# Minibinder variants against an antibiotic biosynthesis monooxygenase

The target was an antibiotic biosynthesis monooxygenase from Alphaproteobacteria.

Target sequence: MKKVTNLAFIRAQAGRSAELGERLRRLAARSRREPGCRSYDLHRADDDADLWMLYETWHSAADRQAHYASAHLRAFIAEAPFLVEGPLDLRGFTPSLPLDRVRGRRLLSGLAARH

Starting minibinder: MSAKMLLELFKEHIKEEGGEGETIDSVIEELEDVLEKASSMTEEEVEEEVNAEEEKFAENSGGLSGRVVKMTQFFLVQLKHEFKKIAAAN

Computed backbone of the complex, before any changes:
């Protein structure tokens, strides 16, 4: 199965960044518990306190789709109109090169087992 | 998230917020029409149709609560984004 990545850039409405951050932390914690979730990491921009970013990786595209049907994402979307400014800038990515081939698979197979 | 799923969420949440009447019905009808046609539209056609609906809604929203207005505007933006993805896939 091909692993997939999502990046979402989410801008807070004026004065709502702390509340948005709290909701995104809850979303991330629940999303990490999904069986298909490899990572779900919340970041805030260094130079813009209103700009948040989610970096997500999923075991497969199907697992990412299951995330879109989850109760915790749907709950976030219900609140988003009152916290988020503008569009959610969500973009999906698929690996361009297999990681094992890029990282010298033969030498790294023992190291990969320790990752 | 699929455009169909987002539209169903809008219909549920706008009702919960007390959003009803001809202005809201018109938005829903337009969004359903674009959803049905998006696979045969270009991204530019999608953008033009939803932008026109955004402007029409803003002009006709004066009697609606601030929360209903914000929710409707949010979903118009999100659905425009998703409809454009459908158009681009064809």
């Amino acid at each position: 199965m091909k692993k997939v990545t999502n990046l979402a850039f989410i801008r807070a409405q004026a004065g709502r960044s702390a509340e948005l951050g709290e909701r995104l932390r809850r979303l991330a914690a629940r999303s990490r518990r999904e069986p298909g979730c490899r990572s779900y990491d919340l970041h805030r921009a260094d130079d813009d306190a209103d700009l948040w970013m989610l970096y997500e990786t999923w075991h497969s595209a199907a697992d990412r789709q299951a995330h879109y049907a989850s109760a915790h994402l749907r709950a976030f979307i219900a609140e988003a109109p009152f916290l988020v400014e503008g569009p959610l800038d969500l973009r999906g990515f698929t690996p361009s090169l297999p990681l094992d081939r890029v990282r010298g698979r033969r030498l790294l197979s023992g190291l990969a087992a320790r990752h | 998230m699929s455009a169909k799923m987002l539209l169903e969420l809008f219909k549920e949440h706008i009702k919960e917020e007390g959003g009803e009447g001809e202005t809201i019905d018109s938005v829903i009808e337009e969004l359903e029409d674009v959803l049905e046609k998006a696979s045969s539209m270009t991204e530019e056609e999608v953008e033009e149709e939803v932008n026109a609906e955004e402007e029409k809604f803003a002009e006709n929203s004066g009697g609606l609560s601030g929360r209903v207005v914000k929710m409707t505007q949010f979903f118009l933006v999100q659905l425009k984004h998703e409809f454009k993805k459908i158009a681009a896939a064809n």

All structures and binding outcomes here were computed predictions, and none was measured experimentally.

## Met1Glu + Phe75Val

In this binder, Met1Glu + Phe75Val did not appreciably alter predicted binding. Met1 had rested against target Tyr68 and Leu73, whereas glutamate only grazed target Gln65. Valine lost Phe75's contact with target Ile77, while binder His81 picked up target Asp89. Neither original side chain seemed essential, and the starting design remained the parent.

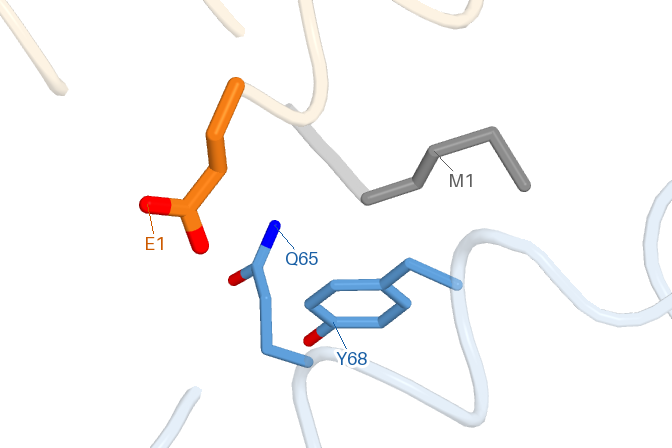
Met1Glu, with the old binder overlaid on the new pose, the old side chain gray, the new one orange, and target Gln65 and Tyr68 blue. These views use one predicted model apiece and draw its polar contacts as dashes; the description keeps to bonds found in a majority of the models.

## Met1Ala + Leu6Glu

Following Met1Ala + Leu6Glu, the target was predicted to be bound about as well as by the parent, which was kept. Alanine gave up Met1's contacts, and glutamate lost Leu6's marginal touch on target Ile77. Again, the binder's first residue appeared to contribute little.

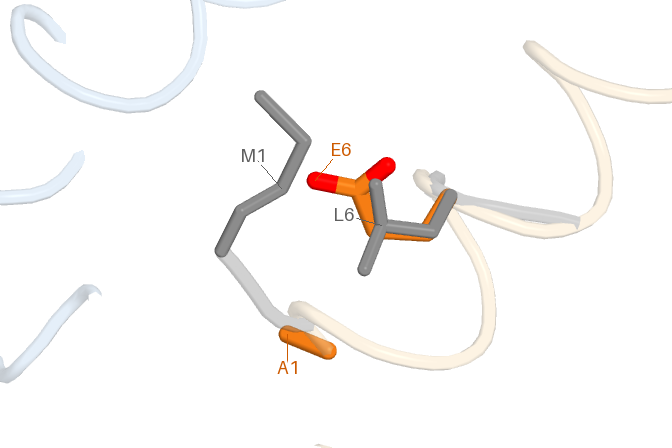
Met1Ala + Leu6Glu, with the old binder overlaid on the new pose.

## Arg67Tyr + Met71Gln

With Arg67Tyr + Met71Gln in place, the target was held more weakly in the model. Both new side chains hydrogen-bonded to the backbone of target Ala78. However, Met71 had covered target Pro81 and Phe82, and glutamine kept only Pro81. Binder Lys70 also lost its hydrogen bond to target Gln13. The new bonds may not have repaid the cost of placing an amide on a nonpolar patch.

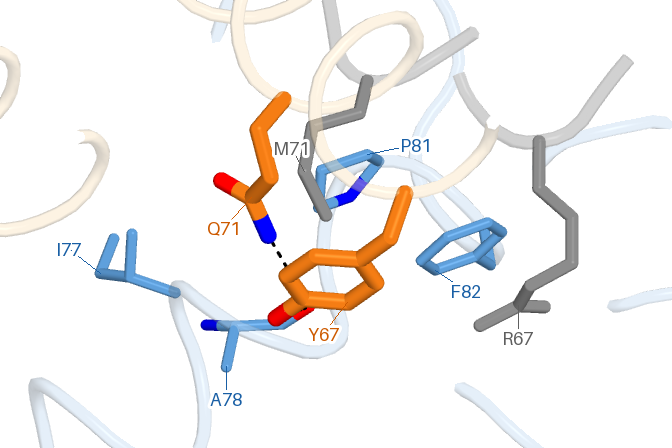
Arg67Tyr + Met71Gln beside target Ile77, Ala78, Pro81 and Phe82.

## Arg67His + Gln78Lys

Arg67His + Gln78Lys was a large loss for predicted binding. In the parent, Arg67 lay against target Phe82, while Gln78 contacted target Pro87 and Leu88 and hydrogen-bonded to the latter's backbone. The variant could not be placed reliably on the target, so its contacts offered no explanation.

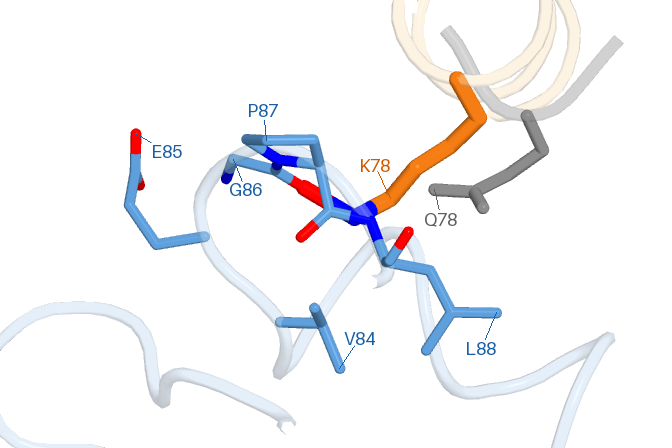
Gln78Lys with target Val84, Glu85, Gly86, Pro87 and Leu88.

## Met5Phe + Phe74Trp

When Met5Phe + Phe74Trp was made, modelled binding improved, and this variant became the parent. Phe5 touched target Tyr68 and Ala69, as methionine had. Trp74 kept the old contacts with target Ala80, Pro81 and Val84, reached Leu88, and added hydrogen bonding to the target backbone at Val84 and Gly86. Binder Phe75 also gained target Pro81.

Tryptophan offers a larger ring system than phenylalanine, plus an NH donor, which suits a nonpolar site edged by exposed backbone. That made it the likelier source of the gain, although it was not tested alone.

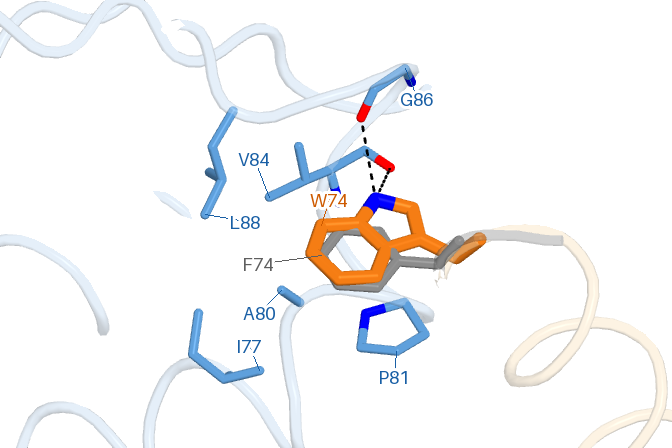
Phe74Trp among target Ala80, Pro81, Val84, Gly86 and Leu88.

## Leu9Tyr + Val77Trp

With Leu9Tyr + Val77Trp, predicted affinity fell. Tyr9 retained leucine's contacts with target Arg74 and Ile77 and bonded to the backbone of target Tyr68. Val77 had fitted against target Gly86 and Pro87, which tryptophan only skimmed, perhaps because it was too bulky. Binder Lys85 also came near target Arg91, a potentially repulsive pairing.

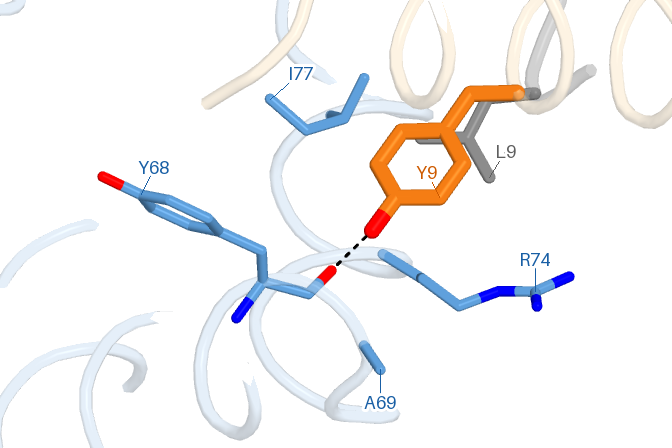
Leu9Tyr near target Tyr68, Ala69, Arg74 and Ile77.

## Leu9Met + Glu12Gln

In this binder, Leu9Met + Glu12Gln left computed binding about the same and was not carried forward. Methionine, also nonpolar, took over leucine's contacts with target Arg74 and Ile77. Neutral glutamine lost Glu12's salt bridge to that arginine, suggesting that the charge pair was dispensable.

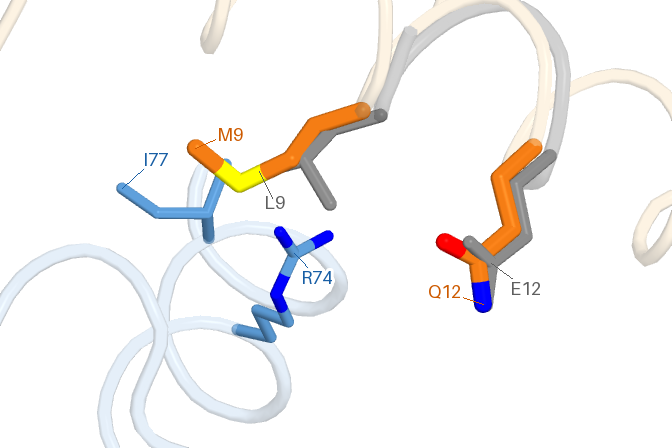
Leu9Met + Glu12Gln beside target Arg74 and Ile77.

## Glu12Ile + Lys70Tyr

Following Glu12Ile + Lys70Tyr, the target was predicted to be bound far worse than by the parent. Isoleucine lost the salt bridge to target Arg74. Tyrosine stayed against target Phe82 but lacked Lys70's hydrogen bond to target Gln13. Since losing the bridge had been tolerated before, replacing the lysine was the stronger suspect, though a hydrophobic residue at binder position 12 may also have hurt.

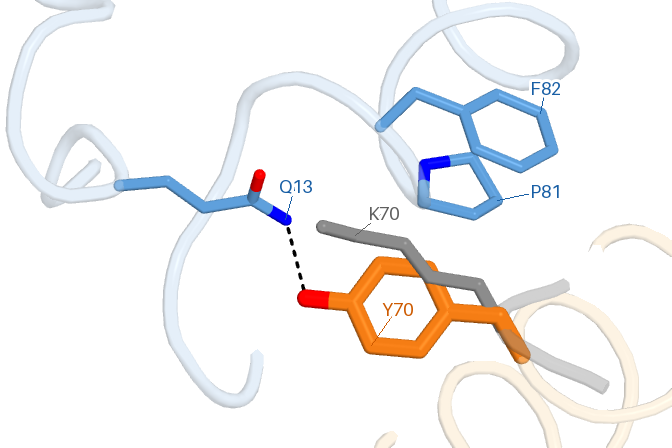
Lys70Tyr with target Gln13, Pro81 and Phe82.

## Glu12Tyr + Arg67Thr

Once Glu12Tyr + Arg67Thr was introduced, the predicted hold on the target weakened. Tyr12 lost the bridge to target Arg74, while Thr67 still touched target Phe82. Elsewhere, the bond to target Gly86 passed from binder Trp74 to Gln78, and binder Phe75 and Gln78 stopped packing against target Pro81 and Leu88, respectively. These shifts suggested that the binder's fourth helix sat less snugly.

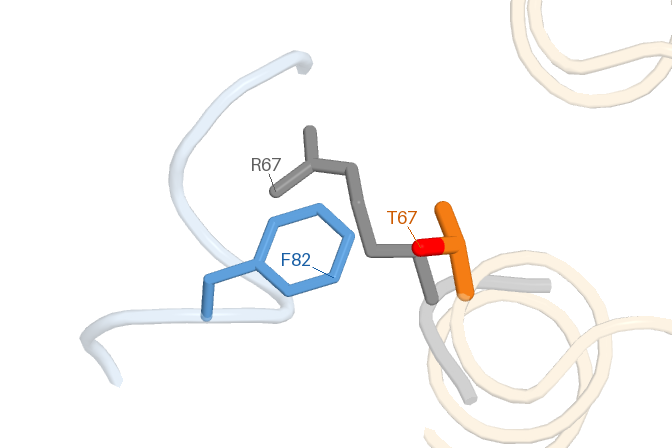
Arg67Thr next to target Phe82.

## Gln78Glu + His81Phe

Gln78Glu + His81Phe was a loss for modelled binding. Glu78 preserved glutamine's contacts, including the backbone bond to target Leu88, and Phe81 met target Pro87 as histidine had. However, binder Trp74 lost its packing and hydrogen bond with target Val84, and binder Val77 left target Gly86. A negative charge near backbone carbonyls may have unsettled these neighbours.

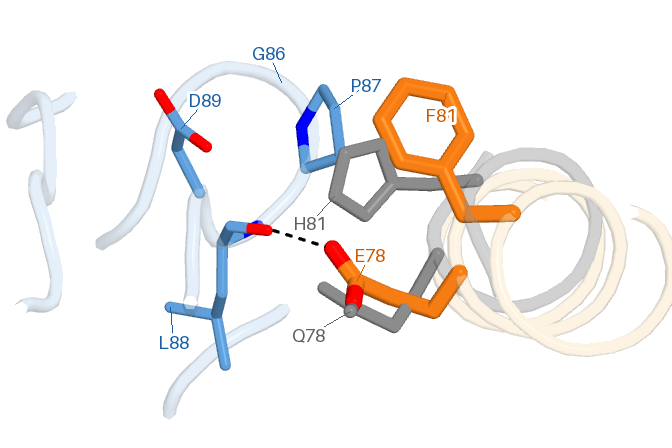
Gln78Glu + His81Phe along target Gly86, Pro87, Leu88 and Asp89.

## Phe5Glu + Val68Ile

When Phe5Glu + Val68Ile was made, predicted binding was essentially untouched, and the parent stayed. Glu5 traded packing against target Tyr68 and Ala69 for a hydrogen bond to target Gln65. Binder position 68 had no lasting contact before or after. The aromatic ring at binder position 5 therefore seemed unnecessary.

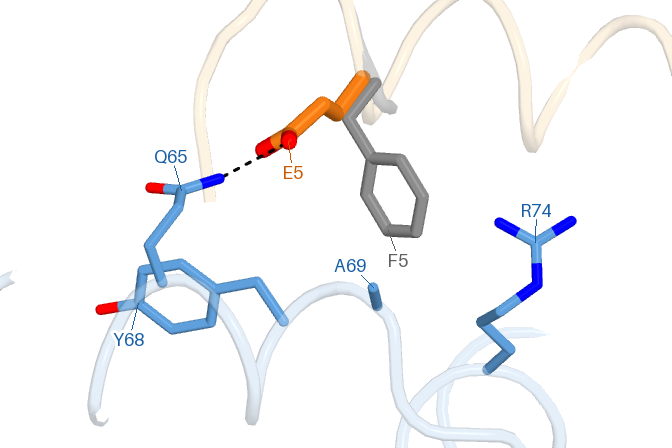
Phe5Glu near target Gln65, Tyr68, Ala69 and Arg74.

## Phe5Met + His13Leu

With Phe5Met + His13Leu, computed affinity rose, and this variant became the parent. The restored Met5 touched target Tyr68 but not Ala69. Leu13 lay against target Ile77 and Ala78, as histidine had, and plausibly matched these nonpolar residues better. Binder Glu16 also gained a salt bridge to target Arg74, and binder Met1 regained target Leu73. The effects of the two mutations were not separated.

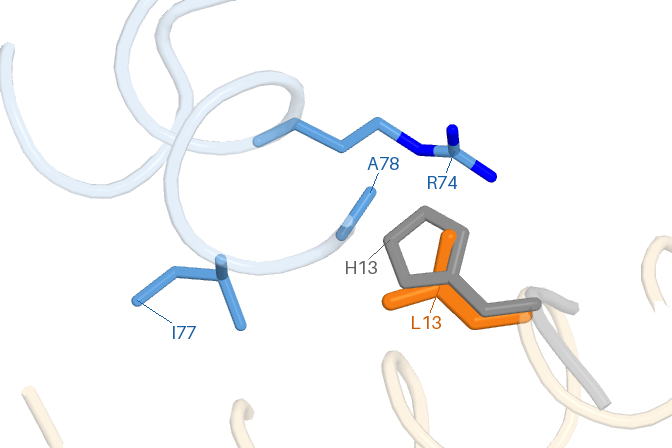
His13Leu beside target Arg74, Ile77 and Ala78.

## Met71Lys + Gln78Arg

In this binder, Met71Lys + Gln78Arg sharply reduced predicted binding. Lys71 bonded to the backbone of target Ala78 but brought a charge to the target's nonpolar Pro81 and Phe82. Arg78 lost glutamine's contact with target Pro87 and its backbone bond to Leu88, while binder Trp74 lost target Gly86 and Leu88. A new salt bridge between binder Arg67 and target Glu79 apparently could not compensate.

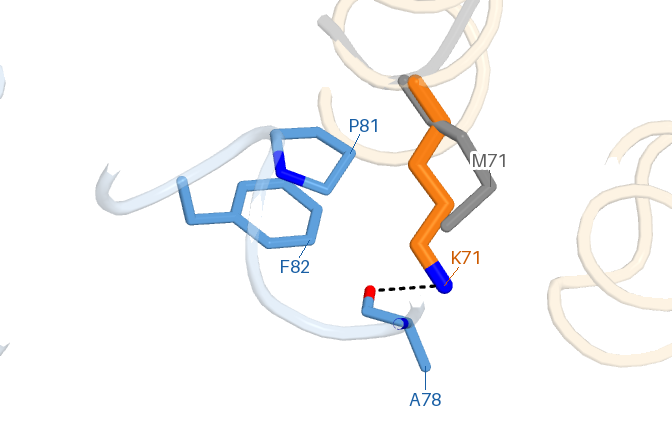
Met71Lys with target Ala78, Pro81 and Phe82.

## Leu9Tyr + Val77Ala

Following Leu9Tyr + Val77Ala, the target was expected to be bound about as well as by the parent, which was retained. Tyr9 again bonded to the backbone of target Tyr68, this time losing target Ile77. Alanine lost valine's contact with target Gly86 and only brushed Pro87. This tolerance pointed to Val77Trp as the problem in the earlier Leu9Tyr variant, although the parents differed.

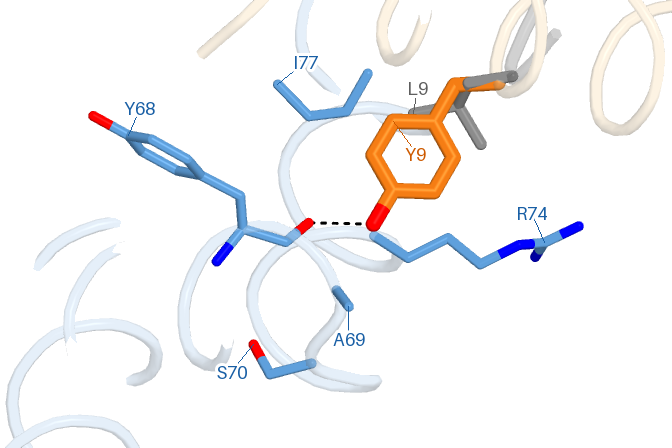
Leu9Tyr among target Tyr68, Ala69, Ser70, Arg74 and Ile77.

## Met71Leu + Gln78Leu

With Met71Leu + Gln78Leu in place, the target was held far more weakly in the model. Branched Leu71 hardly reached target Pro81 and Phe82, which the longer methionine had covered. Leu78 touched target Pro87, but its side chain could not hydrogen-bond to target Leu88. Binder Phe75 also lost target Ile77 and Pro81. Hydrophobicity alone seemed insufficient for this pair of positions.

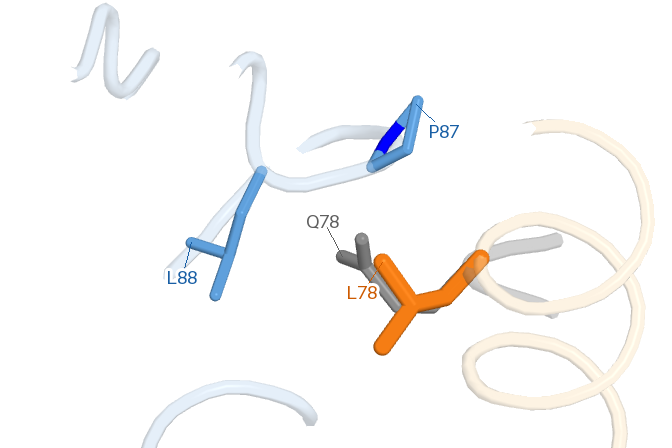
Gln78Leu beside target Pro87 and Leu88.

## Glu16Asp + Phe75Trp

Glu16Asp + Phe75Trp was roughly binding-neutral in the prediction and was not adopted. The shorter aspartate lost the bridge to target Arg74, and Trp75 kept target Ile77 but not Pro81. Binder Trp74 regained packing against target Val84, while binder Lys85 lost a backbone bond to target Leu90. Both mutated positions appeared tolerant.

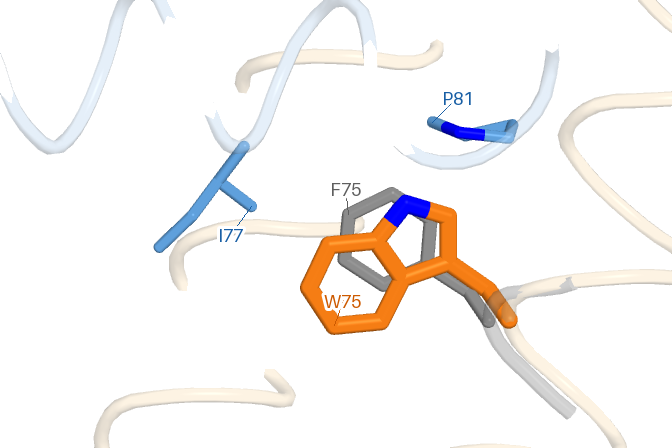
Phe75Trp near target Ile77 and Pro81.

## Final design and target preferences

The best design differed from the start by His13Leu + Phe74Trp. It was predicted to bind far better, with a confidently modelled interface.

Final sequence: MSAKMLLELFKELIKEEGGEGETIDSVIEELEDVLEKASSMTEEEVEEEVNAEEEKFAENSGGLSGRVVKMTQWFLVQLKHEFKKIAAAN

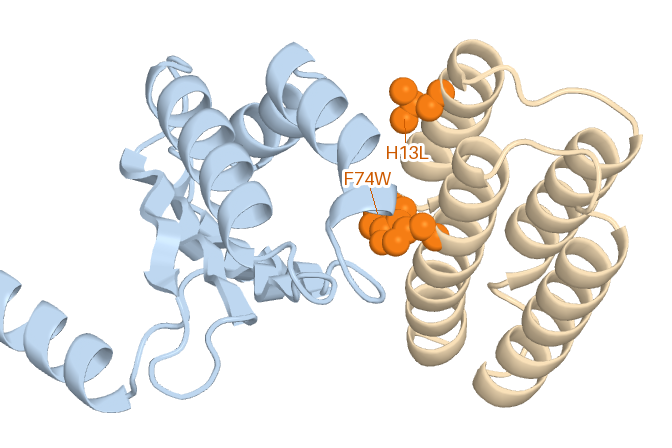
The final complex, with the target pale blue, the binder pale orange, and side chains that differ from the start as orange spheres.

The predictions favored an interface carried by the binder's fourth helix, though paired mutations left individual roles inferred. At binder position 74, they favored tryptophan, which combined nonpolar packing with bonding to the target backbone at Val84 and Gly86. They also favored a neutral glutamine at 78 for the backbone of target Leu88, a flexible methionine at 71 over target Pro81 and Phe82, and lysine at 70 for target Gln13. Every variant that replaced binder Arg67 also fared worse.

On the binder's first helix, the predictions favored leucine at 13 against target Ile77 and Ala78, and a polar residue at 12 near target Arg74. Binder positions 1, 5, 9, 16 and 75 were more forgiving. The changes to avoid, by these predictions, were a charge or leucine at binder position 78, polar or branched residues at 71, tyrosine at 70, tryptophan at 77 and hydrophobic residues at 12.